# Designing a minibinder against an Echinococcus protein

The target was the expressed conserved protein of Echinococcus, possibly a single domain of it.

Target sequence: MPLFIHWLVRFNKIDDFIRCWGDLEGHQSERALADLLMEQSRELLQEVFASSAGLPILPRVLKCLLTASSEDPQRVINTLQAISSSENFELVALFLSDEEKTLINRIFEVLENSTVTPINSCLRKQWNPA

Starting binder: SKRARYRRMMRAFRRFRRRVAPSSGGGGVDEIEFFMALGQRFAERIRAFIEALEEEEEEEEEEAEELKAVLEELEEIREPLEERREALRRRQ

Predicted structure:
């Protein structure tokens, strides 16, 4: 059964966001999911990705953000910054899968071609640790 | 290069082990579940890397054996984390 979201919703609780994400994942386009994700507050995104609930959805999150990278580069950048600011993200980044690393590299390539200003080097390092 | 990946994986494991040590501080159930999920993700990445090494020359066999030992240690870390999680849940 389709879930209709006439306007983008901001969540205050991890469980509510994760439930909505799961309900929509099979029914909405990747761009629509990216728009939902990019609407969330920095604080919610930090909490999601500091919890065990964020790790399983991360590959899909990156796929969705890739679809928005050319048209909404600043919102994608803001979302990546919010996620990378989560507690213990440095460990998450060290354990990124090859799929996730490929998606991240593609996102940064598109962002660099889509913005006038250079991408923050700190952000790049957070997602590509040495 | 595969040697560079190997060294990064070993460094990441040592940082992970330090963070989950009992003396590093106690979070609640949520923090324990996060580190269990992260450990599982790391183990999956190591298994994929071992498979890639075993498809190549035998001269890389020593690195694969060291990573197999890391997988065994990750399982030894997982068991006490599960016990701590269950103990904390009984108190709630």
């Amino acid at each position: 059964m389709p879930l209709f979201i006439h306007w983008l919703v901001r969540f205050n609780k991890i469980d509510d966001f994760i439930r909505c994400w799961g309900d929509l994942e099979g029914h909405q386009s990747e761009r629509a999911l990216a728009d939902l994700l990019m609407e969330q507050s920095r604080e919610l995104l930090q909490e999601v990705f500091a919890s065990s609930a964020g790790l399983p959805i991360l590959p899909r999150v990156l796929k969705c953000l890739l679809t928005a990278s050319s048209e909404d580069p600043q919102r994608v950048i803001n979302t990546l910054q919010a996620i990378s600011s989560s507690e213990n993200f440095e460990l998450v980044a060290l354990f990124l899968s090859d799929e996730e690393k490929t998606l991240i590299n593609r996102i940064f390539e598109v962002l660099e071609n889509s913005t006038v200003t250079p991408i923050n080097s700190c952000l790049r390092k957070q997602w590509n640790p040495a | 290069s595969k040697r560079a990946r190997y060294r990064r994986m070993m460094r990441a494991f040592r940082r992970f082990r330090r963070r989950v040590a009992p003396s590093s501080g106690g979070g609640g159930v949520d923090e324990i579940e996060f580190f269990m999920a992260l450990g599982q993700r790391f183990a999956e990445r190591i298994r994929a890397f071992i498979e890639a090494l075993e498809e190549e020359e035998e001269e890389e066999e020593e690195e694969a054996e060291e990573l197999k030992a890391v997988l065994e240690e990750l399982e030894e870390i997982r068991e006490p984390l599960e016990e701590r999680r269950e103990a904390l849940r009984r108190r709630q």

Every structure and binding outcome described here was computed, not measured.

## The binder's first and second helices

The first variant, A12M+F16W+A37Y, seemed not to matter for predicted binding. It enlarged two side chains on the binder's helix 1 and one on helix 2, but neither it nor the starting design settled into a reliable pose. The starting design remained the incumbent.

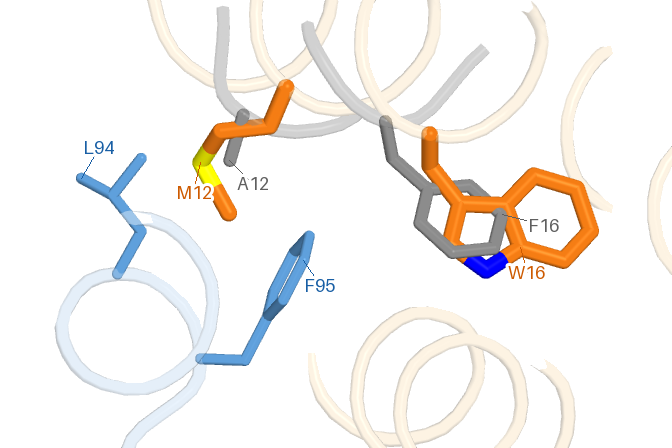
A12M and F16W near target Leu94 and Phe95, with old side chains in gray, new ones in orange and target residues in blue. Here and below, any dashes link polar atoms that lie close in one sampled model; the text counts only contacts that most of the models share.

As for F16Y+E33D, the binder was predicted to bind about as well as before. These conservative substitutions added a hydroxyl on helix 1 and shortened an acid on helix 2. The pose stayed uncertain, and neither was kept.

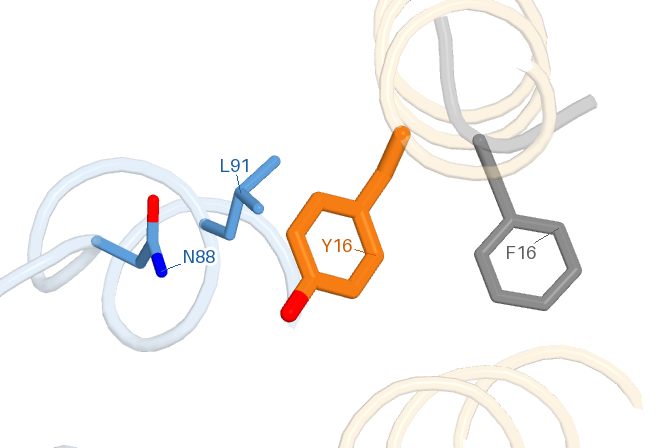
F16Y near target Asn88 and Leu91, with the old binder laid onto the new pose.

With F16Y+R19M+A37E, predicted binding was roughly preserved. Removing a positive charge from helix 1 and adding a negative one to helix 2 still left no dependable contacts to interpret, and the incumbent stood.

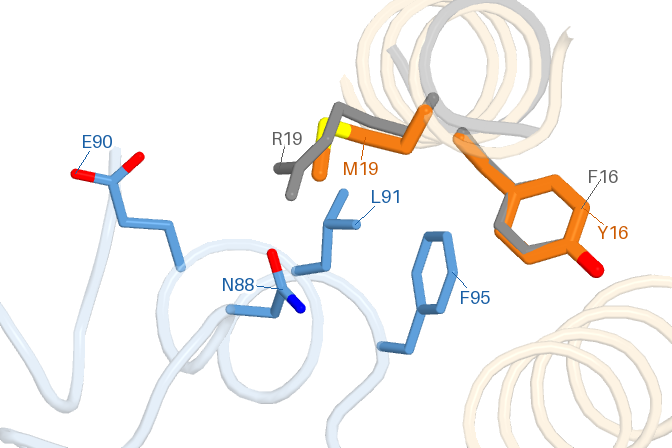
R19M and F16Y near target Asn88, Glu90, Leu91 and Phe95.

R19H+L38F+F42E seemed to hurt predicted binding and was dropped. It shortened an arginine on helix 1 and, on helix 2, enlarged a leucine and replaced an aromatic ring with an acid. Without a trustworthy pose, contacts could not explain the loss.

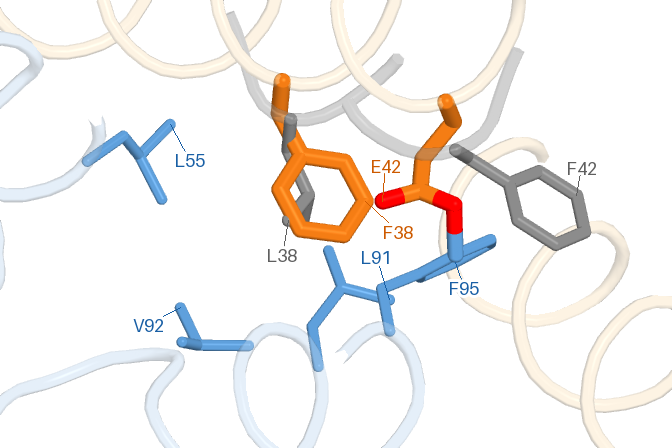
L38F and F42E near target Leu55, Leu91, Val92 and Phe95.

As for R8H+F35Y+L38E, the binder ended up binding worse in the model, and this too was dropped. Like the previous variant, it traded a hydrophobic residue on helix 2 for glutamate. We might suspect that this face needed to stay nonpolar, but the pose was again unresolved.

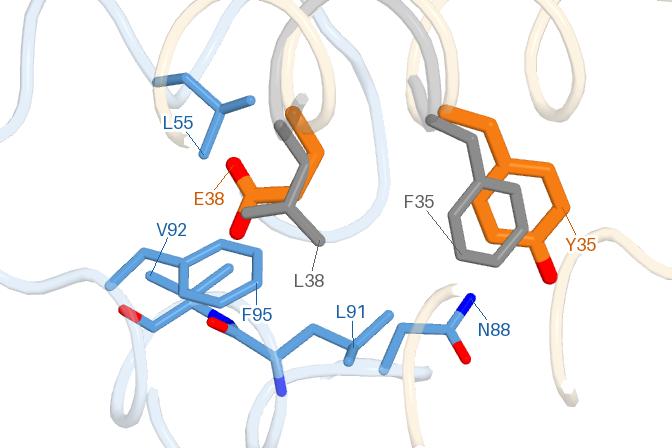
L38E and F35Y near target Leu55, Asn88, Leu91, Val92 and Phe95.

## Binder helix 2 and its neighbors

With R8Q+R45N, predicted binding was enhanced, and we had a new incumbent. A credible pose appeared, in which binder Gln8, on helix 1, hydrogen-bonded to the backbone of target Pro129. Binder Asn45, on helix 2, did the same with target Phe95. Neutral amides suit backbone partners and are cheaper to bury than charged arginines. That may have helped, though we could not divide the credit between the two substitutions.

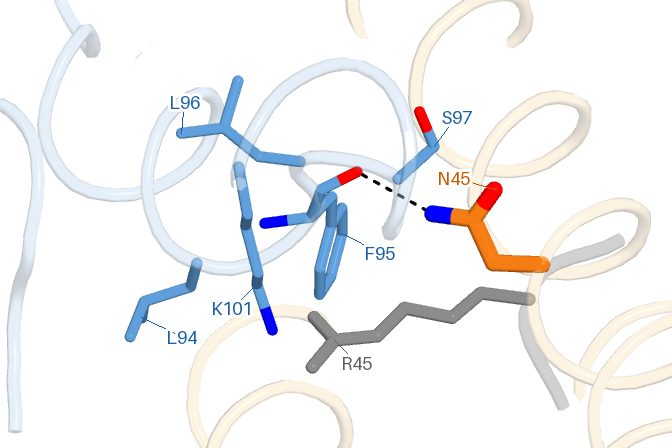
R45N beside target Leu94, Phe95, Leu96, Ser97 and Lys101.

E33L+F34H+N45T, all on helix 2, seemed to hurt predicted binding and was discarded. The pose became uncertain again. Binder Glu33 had only grazed target Ser52, but Phe34 had nestled against target Ala50, Ser51, Leu55, Asn88 and Val92. The more polar histidine probably suited that patch poorly, and threonine may have lacked the reach for Asn45's backbone hydrogen bond.

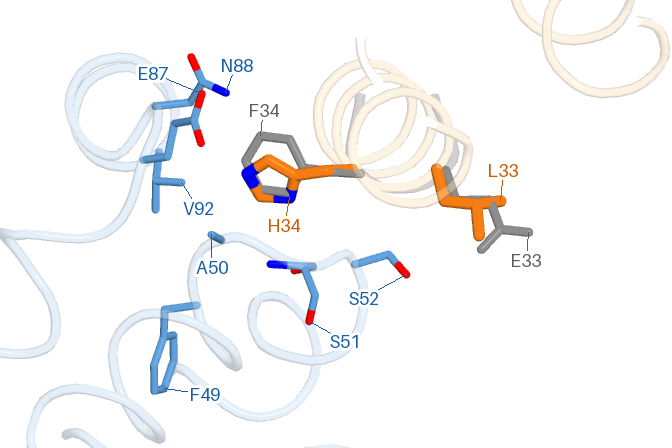
F34H and E33L near target Ala50, Ser51, Ser52, Asn88 and Val92.

As for R11F+F42G+P80S, the binder ended up binding better in the model, and this became the incumbent. On helix 1, binder Arg11 had merely brushed target Ala130, whereas Phe11 rested against target Leu94, a natural hydrophobic partner. Binder Arg15 also gained a salt bridge to target Glu90. On helix 2, Gly42 gave up most of Phe42's contact with target Phe95, and position 80, on helix 3, made no lasting contact either way. The gains on helix 1 offered a plausible explanation, although no substitution was tested alone.

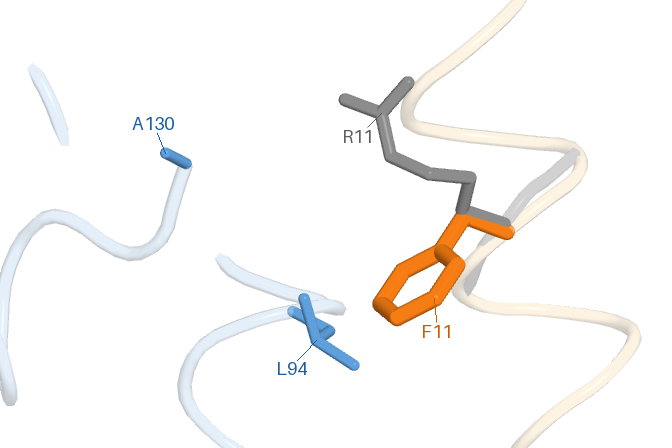
R11F with target Leu94 and Ala130.

## Around binder position 15

With R15K+R19Q+L38F, predicted binding was greatly diminished, so the incumbent stayed. Binder Arg15 had paired with target Glu90 while lying against Leu94. Binder Arg19 had hydrogen-bonded to target Asn88 and leaned on Leu91, and binder Leu38 had fitted among target Leu55, Leu91 and Phe95. The variant had no reliable pose. Lysine kept the charge at 15 but lacked arginine's broad hydrogen-bonding tip, and a rigid ring at 38 may have crowded a site that suited leucine.

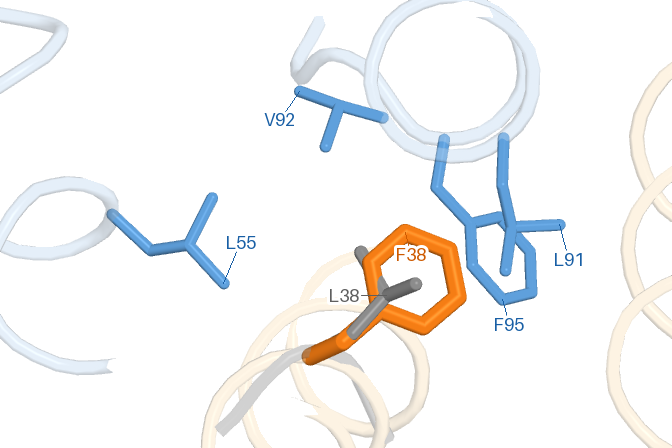
L38F among target Leu55, Leu91, Val92 and Phe95.

R15A+R19K+F35P seemed to hurt predicted binding and was set aside. Binder Ala15 lost the salt bridge to target Glu90 and only skimmed Leu91 and Leu94. Binder Lys19 preserved arginine's contacts with target Asn88 and Leu91, making it the least likely culprit. Proline at 35 lost phenylalanine's faint contact with the same residues and may also have distorted helix 2.

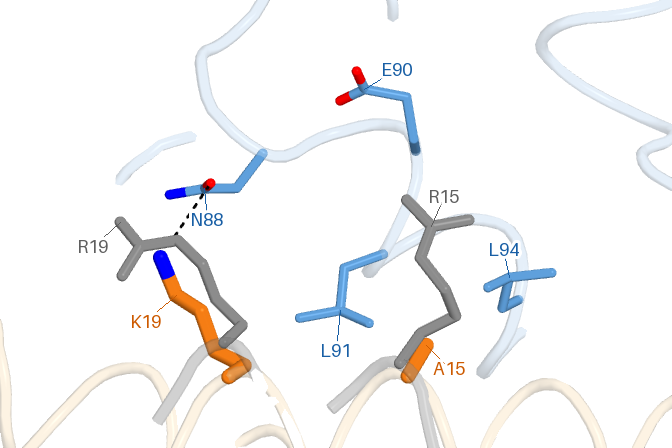
R19K and R15A near target Asn88, Glu90, Leu91 and Leu94.

As for F11V+R15D+R41H, the binder ended up binding far worse in the model, and the variant was rejected. Binder Val11 and Asp15 both lost steady contact with the target, the aspartate perhaps repelled by target Glu90. On helix 2, Arg41 had hydrogen-bonded to the backbone of target Leu55, lain against Phe95 and formed a salt bridge with Glu100. His41 still touched these residues, but offered Glu100 only a hydrogen bond.

The pose also shifted. Binder Met9 and Phe13 came against target Phe95 as binder Ala12 left it, and binder Lys2 took over Arg5's salt bridge to target Asp98. These new contacts apparently did not make up for the old ones.

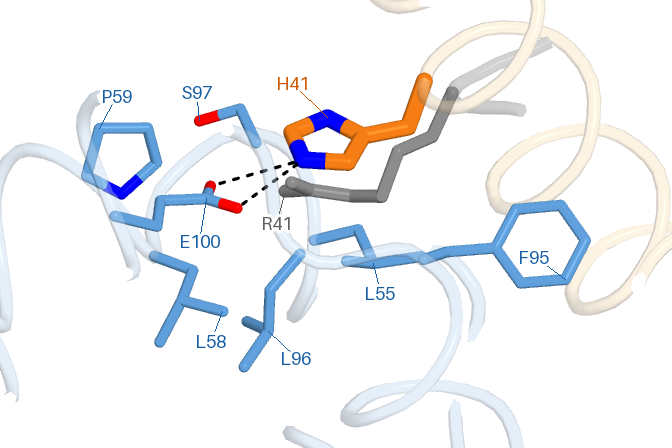
R41H near target Leu55, Phe95 and Glu100.

## Around binder positions 34 and 35

With F35L+E51A+R78L, predicted binding was greatly enhanced, and the variant became the incumbent. Binder Phe35 had only brushed target Asn88 and Leu91, and Leu35 made no lasting contact. Neither did position 51 on helix 2 or 78 on helix 3, before or after. Elsewhere, binder Arg5 gained a hydrogen bond to the backbone of target Leu96, and binder Gln8 gained one to target Lys101. The substituted residues' own contacts did not explain so large a gain. Alanine and leucine favor helices, so a steadier binder fold was one possibility.

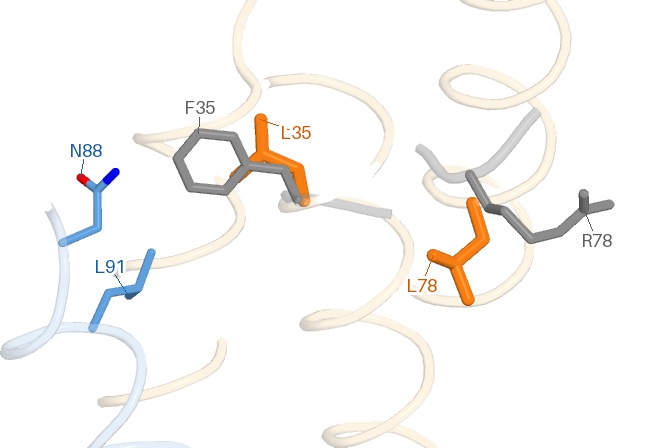
F35L and R78L, with target Asn88 and Leu91.

M10Q+R19K+F34L seemed to hurt predicted binding and was not kept. Binder position 10 stayed clear of the target. Lys19 kept the contact with target Leu91 and added a hydrogen bond to Asn88. Leu34, however, held only target Leu55 from the broad patch that Phe34 had covered, and binder Arg5 and Gln8 lost their newly gained hydrogen bonds. Together with the earlier histidine variant, this suggested that the patch preferred a large, nonpolar ring.

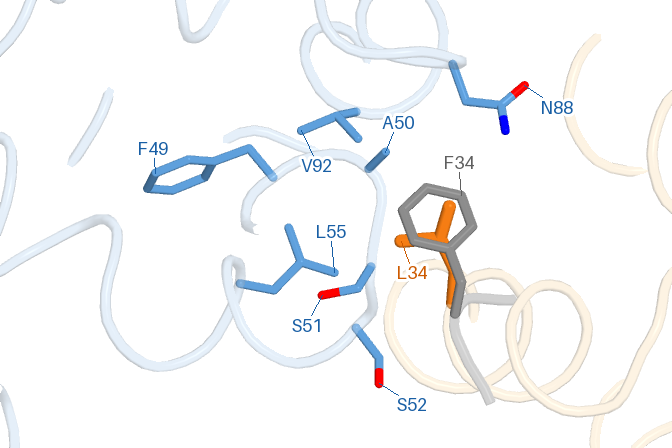
F34L against target Ala50, Ser51, Leu55, Asn88 and Val92.

## Binder position 45 and the periphery

As for G42E+N45D, the binder ended up binding far worse in the model, and the incumbent stood. Binder Glu42 made more contact with target Phe95 than glycine had, but set a charge against a hydrophobic ring. Binder Asp45 lost asparagine's hydrogen bond to the Phe95 backbone and its contact with target Ser97. Aspartate has nearly the same shape, but its charged side chain cannot donate a hydrogen bond. Target Asp98 and Glu100 may also have disfavored extra acids. Farther away, binder Phe34 slipped off target Leu55.

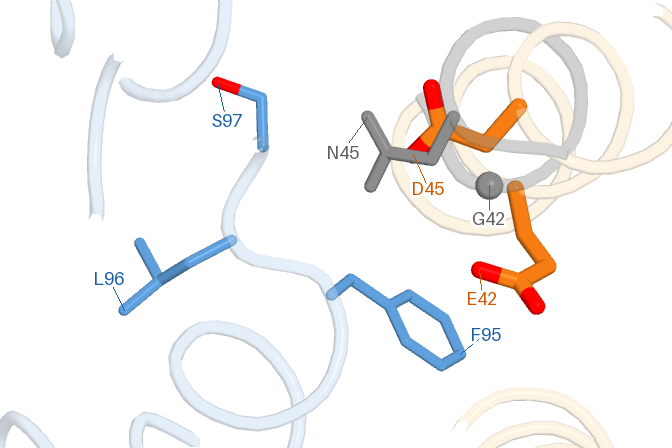
N45D and G42E beside target Phe95, Leu96 and Ser97.

With E61S+V70L, predicted binding was roughly preserved, and neither substitution was adopted. Binder position 61, in a loop, and 70, on helix 3, had no steady target contact before or after. Binder Arg5 lost its hydrogen bond to the backbone of target Leu96, which suggested that this bond was not essential.

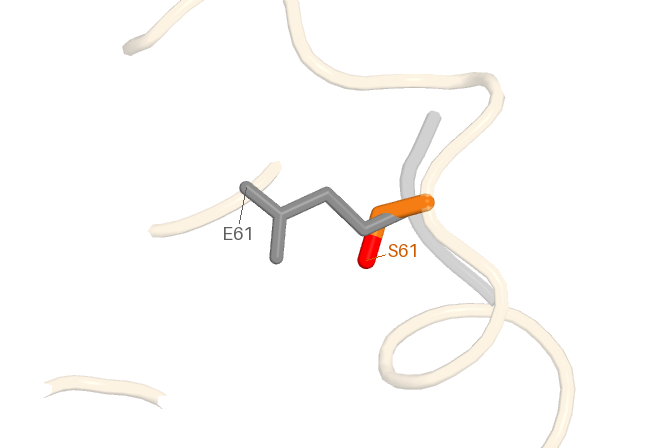
E61S, with no target residue close enough to be drawn.

A12I+F16A+N45F seemed to hurt predicted binding severely and was discarded. Binder Ala12 had sat against target Leu94 and Phe95, whereas the bulkier Ile12 met Leu91 and Leu94. Binder Ala16 lost phenylalanine's contact with target Phe95. Binder Phe45 lay along target Phe95, Leu96 and Ser97, but without asparagine's hydrogen bond. Binder Phe11 also left target Leu94, and the Arg15 salt bridge broke, so the redistributed bulk may have unseated helix 1.

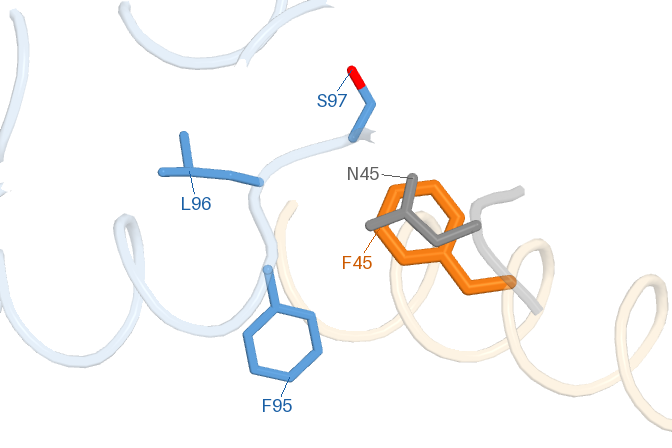
N45F along target Phe95, Leu96 and Ser97.

## What the target wants from a binder

The best design overall combined R8Q+R45N, R11F+F42G+P80S and F35L+E51A+R78L. It was predicted to bind far better than the start, with a confidently modelled interface.

Final binder: SKRARYRQMMFAFRRFRRRVAPSSGGGGVDEIEFLMALGQRGAENIRAFIAALEEEEEEEEEEAEELKAVLEELEEILESLEERREALRRRQ

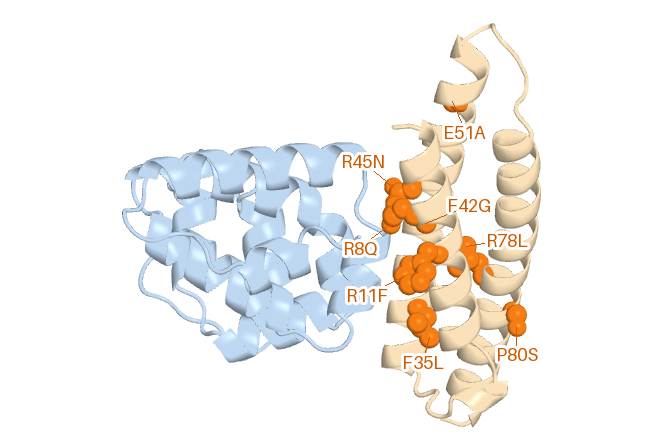
The final complex, with the target in pale blue, the binder in pale orange and side chains that differ from the start as orange spheres.

The predictions favored two helices covering the target's hydrophobic Leu55, Leu91, Val92, Leu94 and Phe95. On binder helix 1, that meant aromatic rings at 11 and 16, for Leu94 and Phe95 respectively, with a small alanine at 12. On helix 2, it meant a broad phenylalanine at 34 and a leucine at 38.

Around that core, they favored binder arginines at 5, 15 and 41, paired with target Asp98, Glu90 and Glu100. A long side chain at 19 lay against target Leu91, where lysine could also reach. Neutral amides suited the target's backbone: binder Gln8 ended up bonded to that of Leu94, as well as to Lys101, and binder Asn45 to that of Phe95.

The predictions argued against acids at binder positions 15, 38, 42 and 45, smaller side chains at 11 and 34, and a ring at 38. Every variant that replaced Arg15 or Asn45 also fared worse. Because the substitutions always came in groups, these preferences remain inferences about each position.